# Designing a minibinder against a Xenorhabdus DUF2000 domain-containing protein

Target sequence: MNDKKCVLVIDKDLPLGVIANTVAVLTLSLGKAHPELVGNNIKNRDGGEHLGITRIPIPILAGTAREIKEIRAQLQSHVTLIDFSNLAKSTKSYEDYSNMLEAASEDSIEYLGIAVYGDKKIIIKQTGNMKLIR

Starting binder sequence: MTLKELQKKYADTFANYIETAKDVAAAKAKVGPGPPSFEEAYYLDALEGLAITLEDLKQRIERAIANGDN

Every structure and effect on binding described here comes from computation rather than experiment.

## Design 1

Binder Lys9, which grazes target Asn129, changes to Leu. Leu50, which rests on Asn129 and shares a backbone hydrogen bond with target Gly128, changes to Asp. The predicted effect is negative. Leu9 reaches Asn129, but Asp50 loses both of leucine's contacts, perhaps because a carboxylate suits this loop poorly.

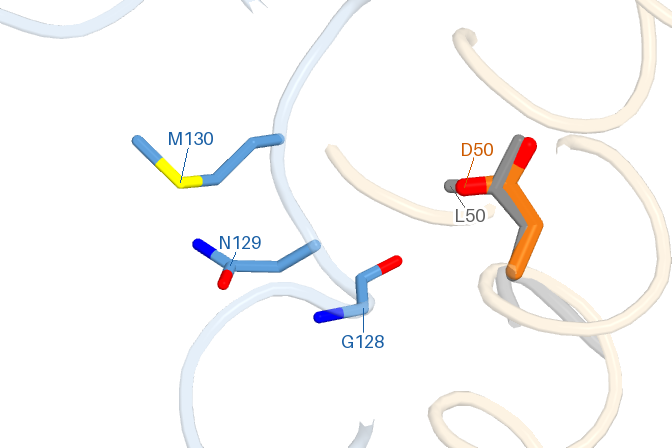
Leu50 to Asp near target Gly128, Asn129 and Met130, with the old side chain gray, the new one orange and target residues blue. Dashes in these pictures mark polar contacts in a single prediction; the text counts only contacts that most of the models share.

## Design 2

Binder Ala41, at the edge of target Pro57, goes to Met, and Leu50, against target Asn129, to Thr. Predicted binding is essentially unchanged. Met41 stays peripheral and Thr50 keeps the backbone bond, suggesting that leucine's packing is dispensable.

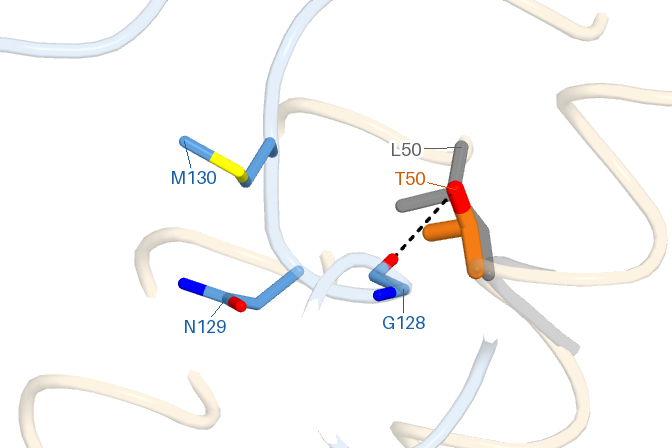
Leu50 to Thr beside target Gly128, Asn129 and Met130.

## Design 3

The binder takes Lys9 to Arg, Glu19 to Lys, Asp23 to Phe and Glu48 to Asp. Glu19 and Asp23 start in salt bridges with target Arg134, and Glu48 with target Lys120. The predicted effect is strongly negative, and no reliable bound structure emerges. Lost charge pairing is a plausible cause.

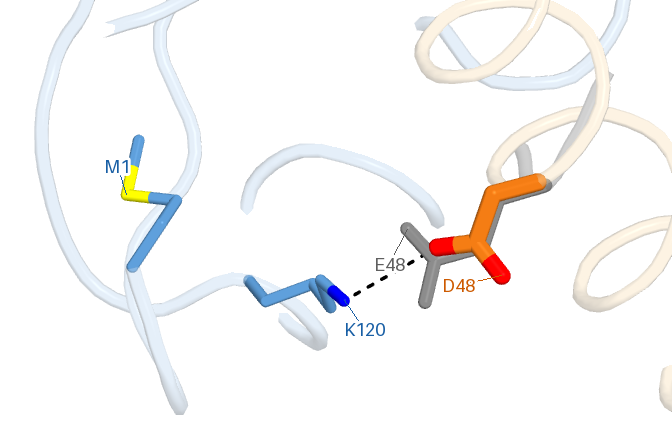
Glu48 to Asp, with target Met1 and Lys120.

## Design 4

Binder Glu19, paired with target Arg134, changes to Arg, and Leu50, on target Asn129, to Val. The predicted effect is neutral, so the starting design remains the reference. Val50 keeps the backbone bond, while Arg19 puts a like charge beside Arg134, suggesting that this salt bridge is not essential.

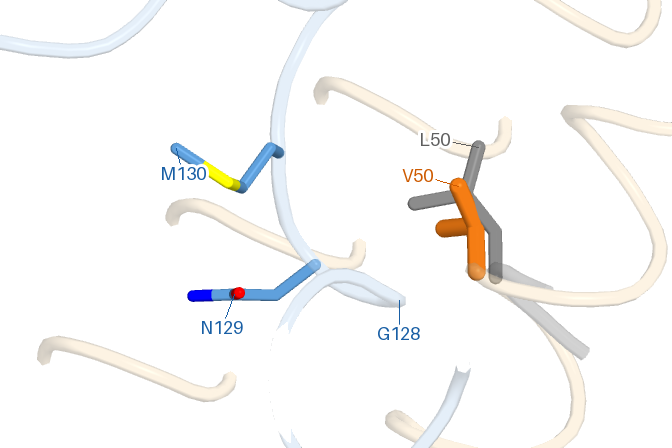
Leu50 to Val beside target Gly128, Asn129 and Met130.

## Design 5

Binder Ala46, which contacts target Leu132, goes to His, and Gly49, scarcely reaching target Ile124 and Gly128, to Ser. This is expected to be a stronger binder, and both substitutions carry forward.

His46 lies against target Pro59, Leu61 and Leu132 and hydrogen-bonds to the target's Met130 backbone. Ser49 bonds to target Lys5 and meets Ile124. Both seem to fill spare room while adding a polar contact, though their contributions cannot be separated.

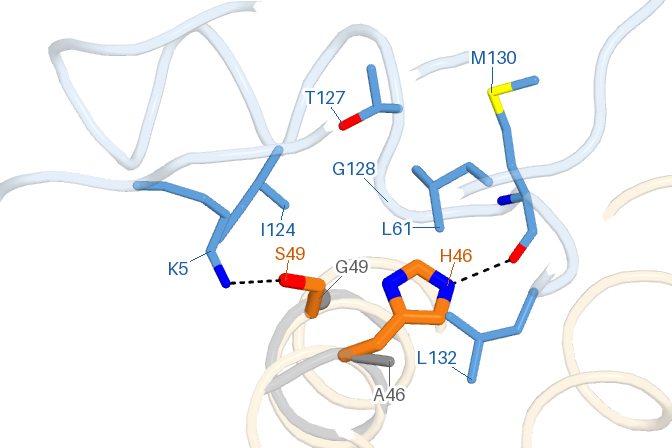
Ala46 to His and Gly49 to Ser among target Lys5, Leu61, Ile124, Met130 and Leu132.

## Design 6

Binder Asp45, salt-bridged to target Lys5, changes to Ser. Thr53, hydrogen-bonded to the backbone of target Gly128, changes to Phe. The predicted effect is positive, making this the best design so far.

Ser45 hydrogen-bonds to Lys5, which now pairs with binder Glu48. Phe53 gives up threonine's bond but lies on target Gly128 and Asn129, where a ring may cover more of the loop.

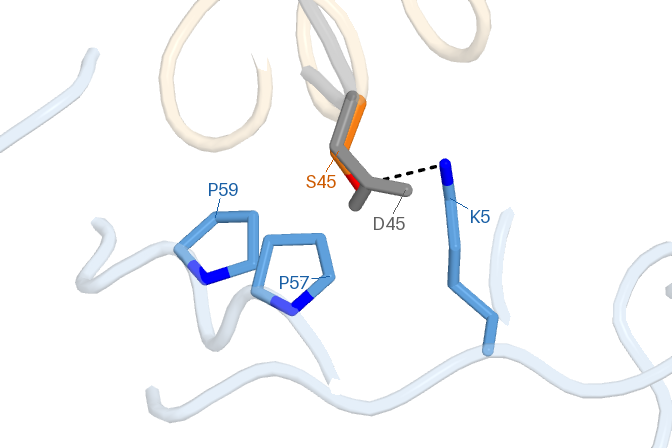
Asp45 to Ser near target Lys5, Pro57 and Pro59.

## Design 7

Binder His46, nestled among target Pro59, Leu61, Gly128 and Leu132, goes to Tyr, and Leu50, on target Asn129, to Ser. A much weaker binder is expected. Tyr46 still bonds to target Met130 but leaves Pro59 and Gly128, and Ser50 loses Asn129. The larger ring may fit poorly, although serine could share the blame.

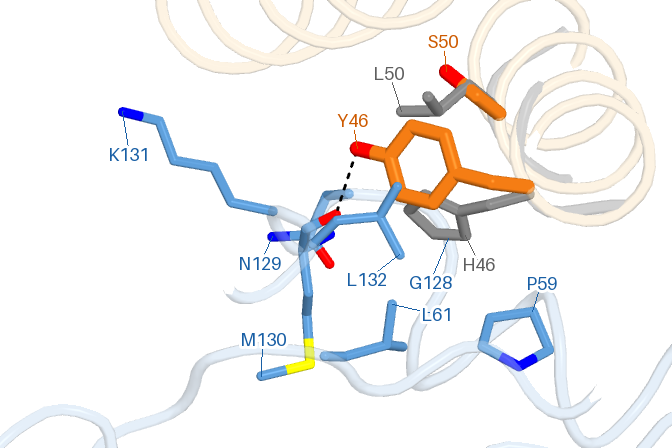
His46 to Tyr and Leu50 to Ser, with target Pro59, Leu61 and Gly128 through Leu132.

## Design 8

Binder Ala41, grazing target Pro57, changes to Leu, and Ser49, bonded to target Lys5, to Phe. The predicted effect is strongly negative. Leu41 adds little. Phe49 makes broad contact, including target Lys120 and Ile123, but Lys5 loses its side-chain bonds to binder positions 45, 48 and 49. The ring probably crowds this polar network.

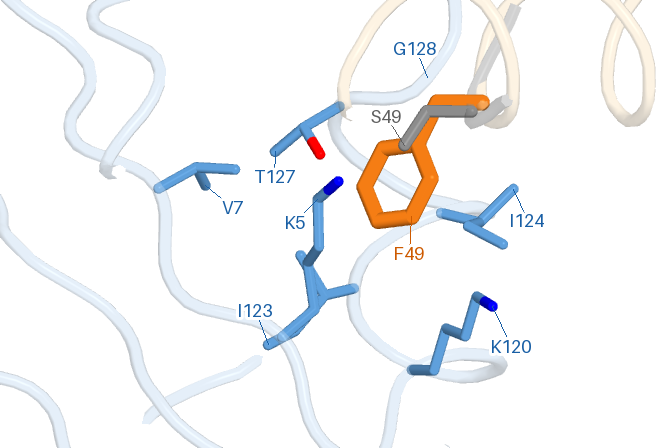
Ser49 to Phe among target Lys5, Lys120, Ile123, Ile124 and Gly128.

## Design 9

Binder Glu19, a partner of target Arg134, goes to Asp, and Ser49, a partner of target Lys5, to Pro. Predicted binding is far weaker. The shorter Asp19 hardly reaches Arg134, and the Lys5 network again unravels. Proline lacks serine's hydroxyl and may also distort the binder's second helix.

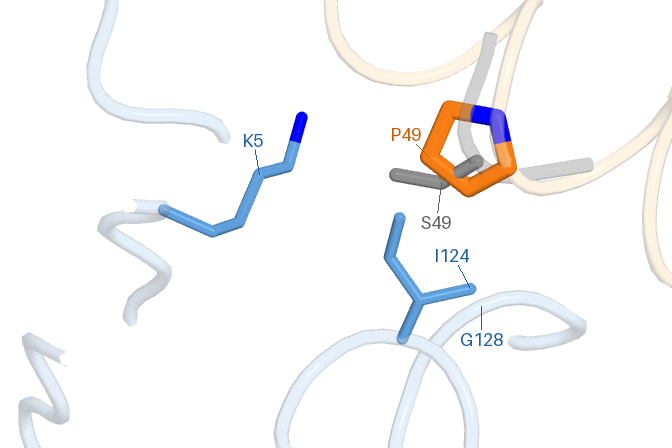
Ser49 to Pro near target Lys5, Ile124 and Gly128.

## Design 10

The binder substitutions are Glu19 to Lys, Tyr43 to Leu, Ser45 to Val and Ser49 to Arg. Glu19 meets target Arg134, Tyr43 target Leu132, and both serines target Lys5. The predicted effect is sharply negative. The binder cannot be placed reliably, but new positive charges near Lys5 and Arg134 could be repelled.

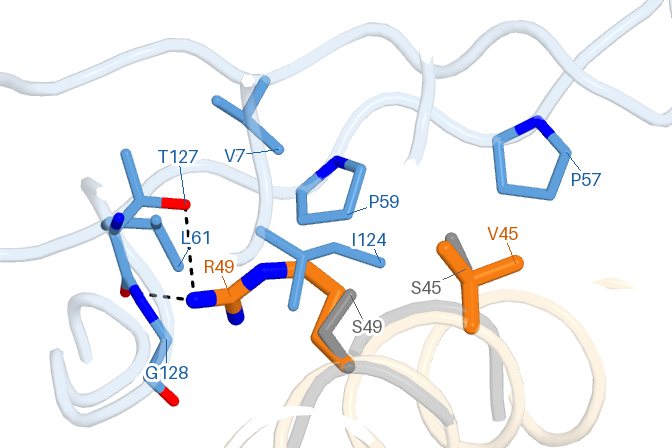
Ser49 to Arg and Ser45 to Val, with target Pro57, Pro59, Leu61 and Ile124.

## Design 11

The binder takes Tyr42 to Leu, Tyr43 to Thr, Ser49 to Ala and Leu50 to Tyr. Both original tyrosines touch target Leu132, and Tyr42 also bonds to the backbone of target Ile60. This is expected to be a much weaker binder.

Leu42 loses target Ile58 and Ile60, Thr43 has no lasting contact, and Ala49 cannot bond to target Lys5. A new bond from Tyr50 to the backbone of target Met130 apparently fails to compensate.

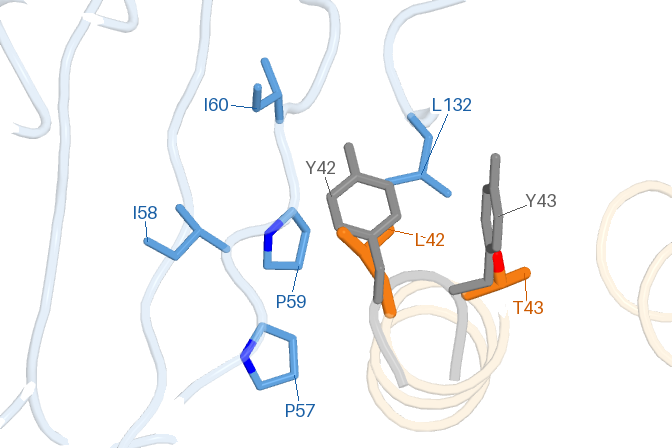
Tyr42 to Leu and Tyr43 to Thr beside target Pro57 through Ile60 and Leu132.

## Design 12

Binder Asp23, salt-bridged to target Arg134, changes to Trp, and Tyr42, bonded to target Ile60, to Phe. The predicted effect is strongly negative. Phe42 preserves the packing but lacks the hydroxyl for that bond. Trp23 leans on target Leu132 and Arg134, and the arginine trades its bonds to binder positions 19, 20 and 23 for one to Tyr43. Either disruption could be responsible.

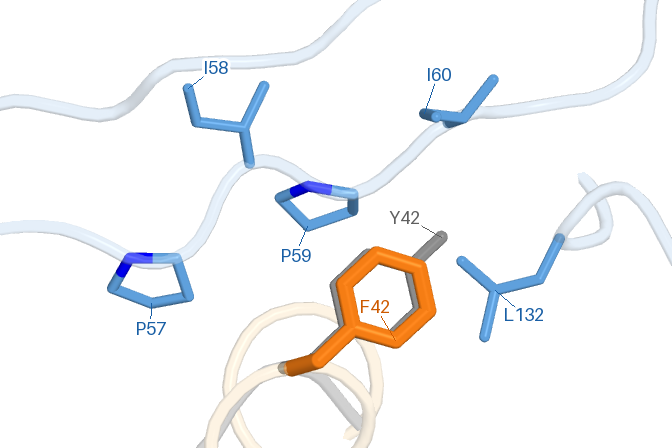
Tyr42 to Phe beside target Pro57 through Ile60 and Leu132.

## Design 13

Binder Ser45, bonded to target Lys5, goes to Tyr, and Phe53, on target Gly128 and Asn129, to Asn. Much weaker binding is predicted. Tyr45 and Asn53 gain bonds to the target backbone at Cys6 and Ile124, respectively, yet binder Glu48 loses Lys5 and binder Asn16 loses target Met130. The new bonds may not repay these losses and the removal of the Phe53 ring.

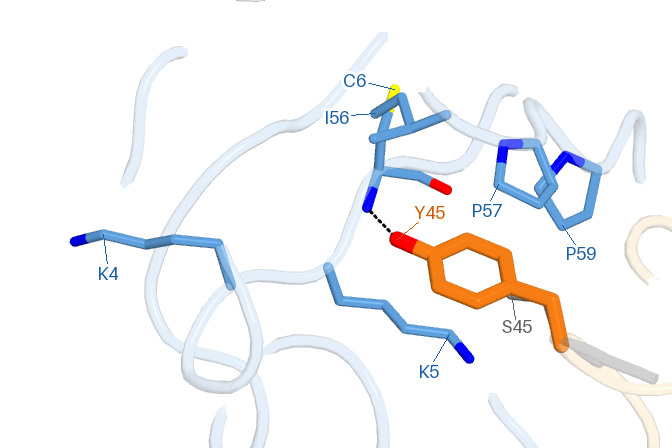
Ser45 to Tyr near target Lys5, Cys6, Pro57 and Pro59.

## Design 14

This binder combines Asn16 to Arg, Tyr42 to Phe, Glu48 to Trp and Leu50 to Phe. Asn16 bonds to the target backbone at Asn129 and Met130, Tyr42 does so at Ile60, and Glu48 pairs with target Lys5 and Lys120. The predicted effect is heavily negative, with no trustworthy complex to inspect. Removing so many polar anchors is a likely reason.

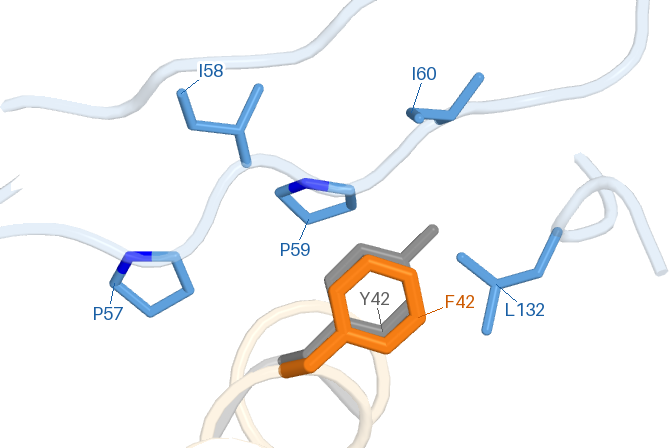
Tyr42 to Phe, with target Ile58, Pro59, Ile60 and Leu132.

## Design 15

Binder Thr20, hydrogen-bonded to target Arg134, changes to Val, and Ser45, bonded to target Lys5, returns to Asp. Predicted binding roughly matches the best design so far, which is retained. Val20 finds target Leu132, while Asp45 takes over the Lys5 salt bridge from binder Glu48. These look like even trades.

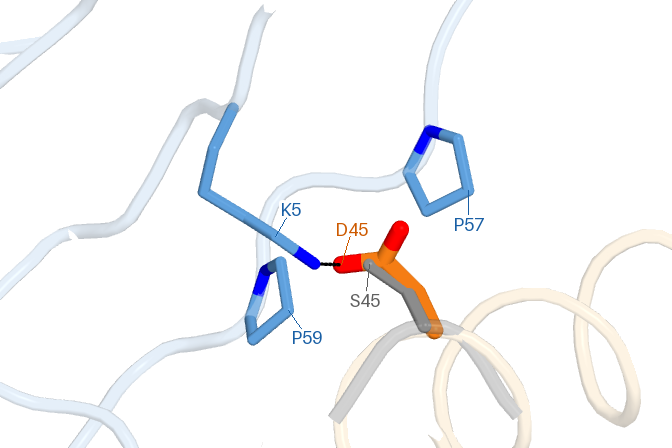
Ser45 to Asp near target Lys5, Pro57 and Pro59.

## Design 16

The binder takes Lys9 to Arg and Leu50 to Phe near target Asn129, Asp23 to Tyr at target Arg134, and Glu48 to Arg at target Lys5 and Lys120. A far weaker binder is expected. Tyr23 offers only packing, Arg48 disengages, and binder Asn16 and Thr20 lose their hydrogen bonds. Removing acids that face basic residues probably contributes.

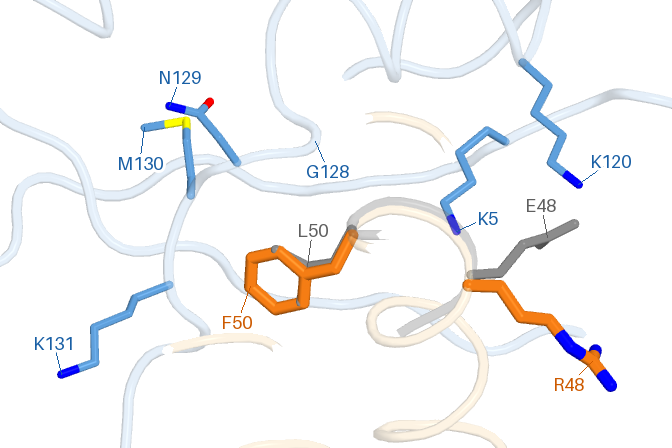
Leu50 to Phe and Glu48 to Arg, with target Lys5, Lys120, Asn129 and Met130.

## Design 17

The binder substitutions are Lys9 to Leu, Thr20 to Val, Pro35 to Lys and Ala41 to Arg. Of the old residues, only Thr20 makes firm contact, with target Arg134. The predicted effect is positive, and all four are kept.

Val20 settles on target Leu132, while the other three touch the target lightly at most. Binder Phe38 gains target Ile56 and Pro57, and binder Tyr42 also reaches Pro57. Closer seating may help, but Phe38 gains the same contacts in designs 2 and 8, so the cause is uncertain.

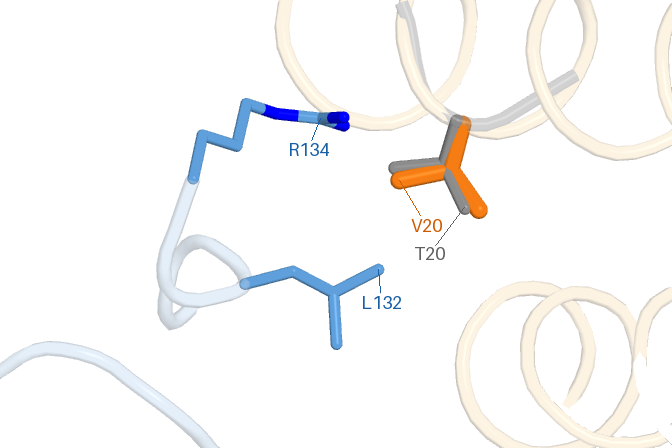
Thr20 to Val beside target Leu132 and Arg134.

## What the predictions favor

Design 17 is the best overall and is expected to be a much stronger binder than the start. It carries Leu9, Val20, Lys35, Arg41, Ser45, His46, Ser49 and Phe53.

Final binder sequence: MTLKELQKLYADTFANYIEVAKDVAAAKAKVGPGKPSFEERYYLSHLESLAIFLEDLKQRIERAIANGDN

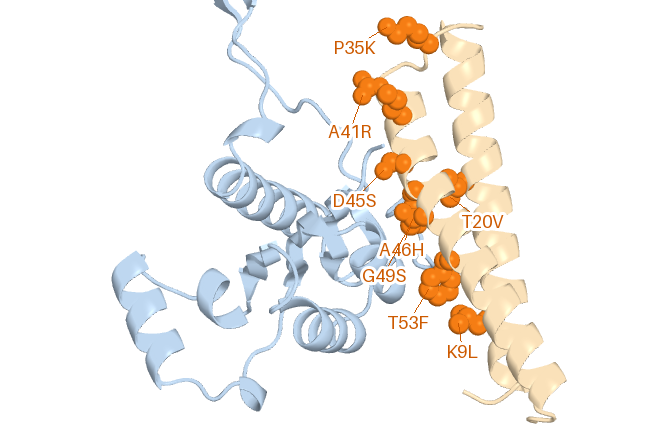
The final complex, with the target pale blue, the binder pale orange and side chains that differ from the start as orange spheres.

Because substitutions come in groups, preferences at single positions are inferences. On the binder's second helix, the predictions favor Tyr42 and His46, rings that both pack and hydrogen-bond to the target backbone, supported by aromatics at 38, 43 and 53. Target Lys5 is best served by Ser or Asp at binder position 45, a small polar Ser49, and Glu48, which also pairs with target Lys120. On the first helix, they favor Asn16 for backbone bonding, Val or Thr at 20, and Asp23 opposite target Arg134. Binder positions 9, 19, 41 and 50 tolerate some variation.

The predictions disfavor bulk at 45 or 49, proline at 49, a larger ring at 46, aspartate at 50, and loss of the Tyr42 hydroxyl or the acids at 23 and 48. Extra packing tends to fare poorly when it displaces these polar contacts.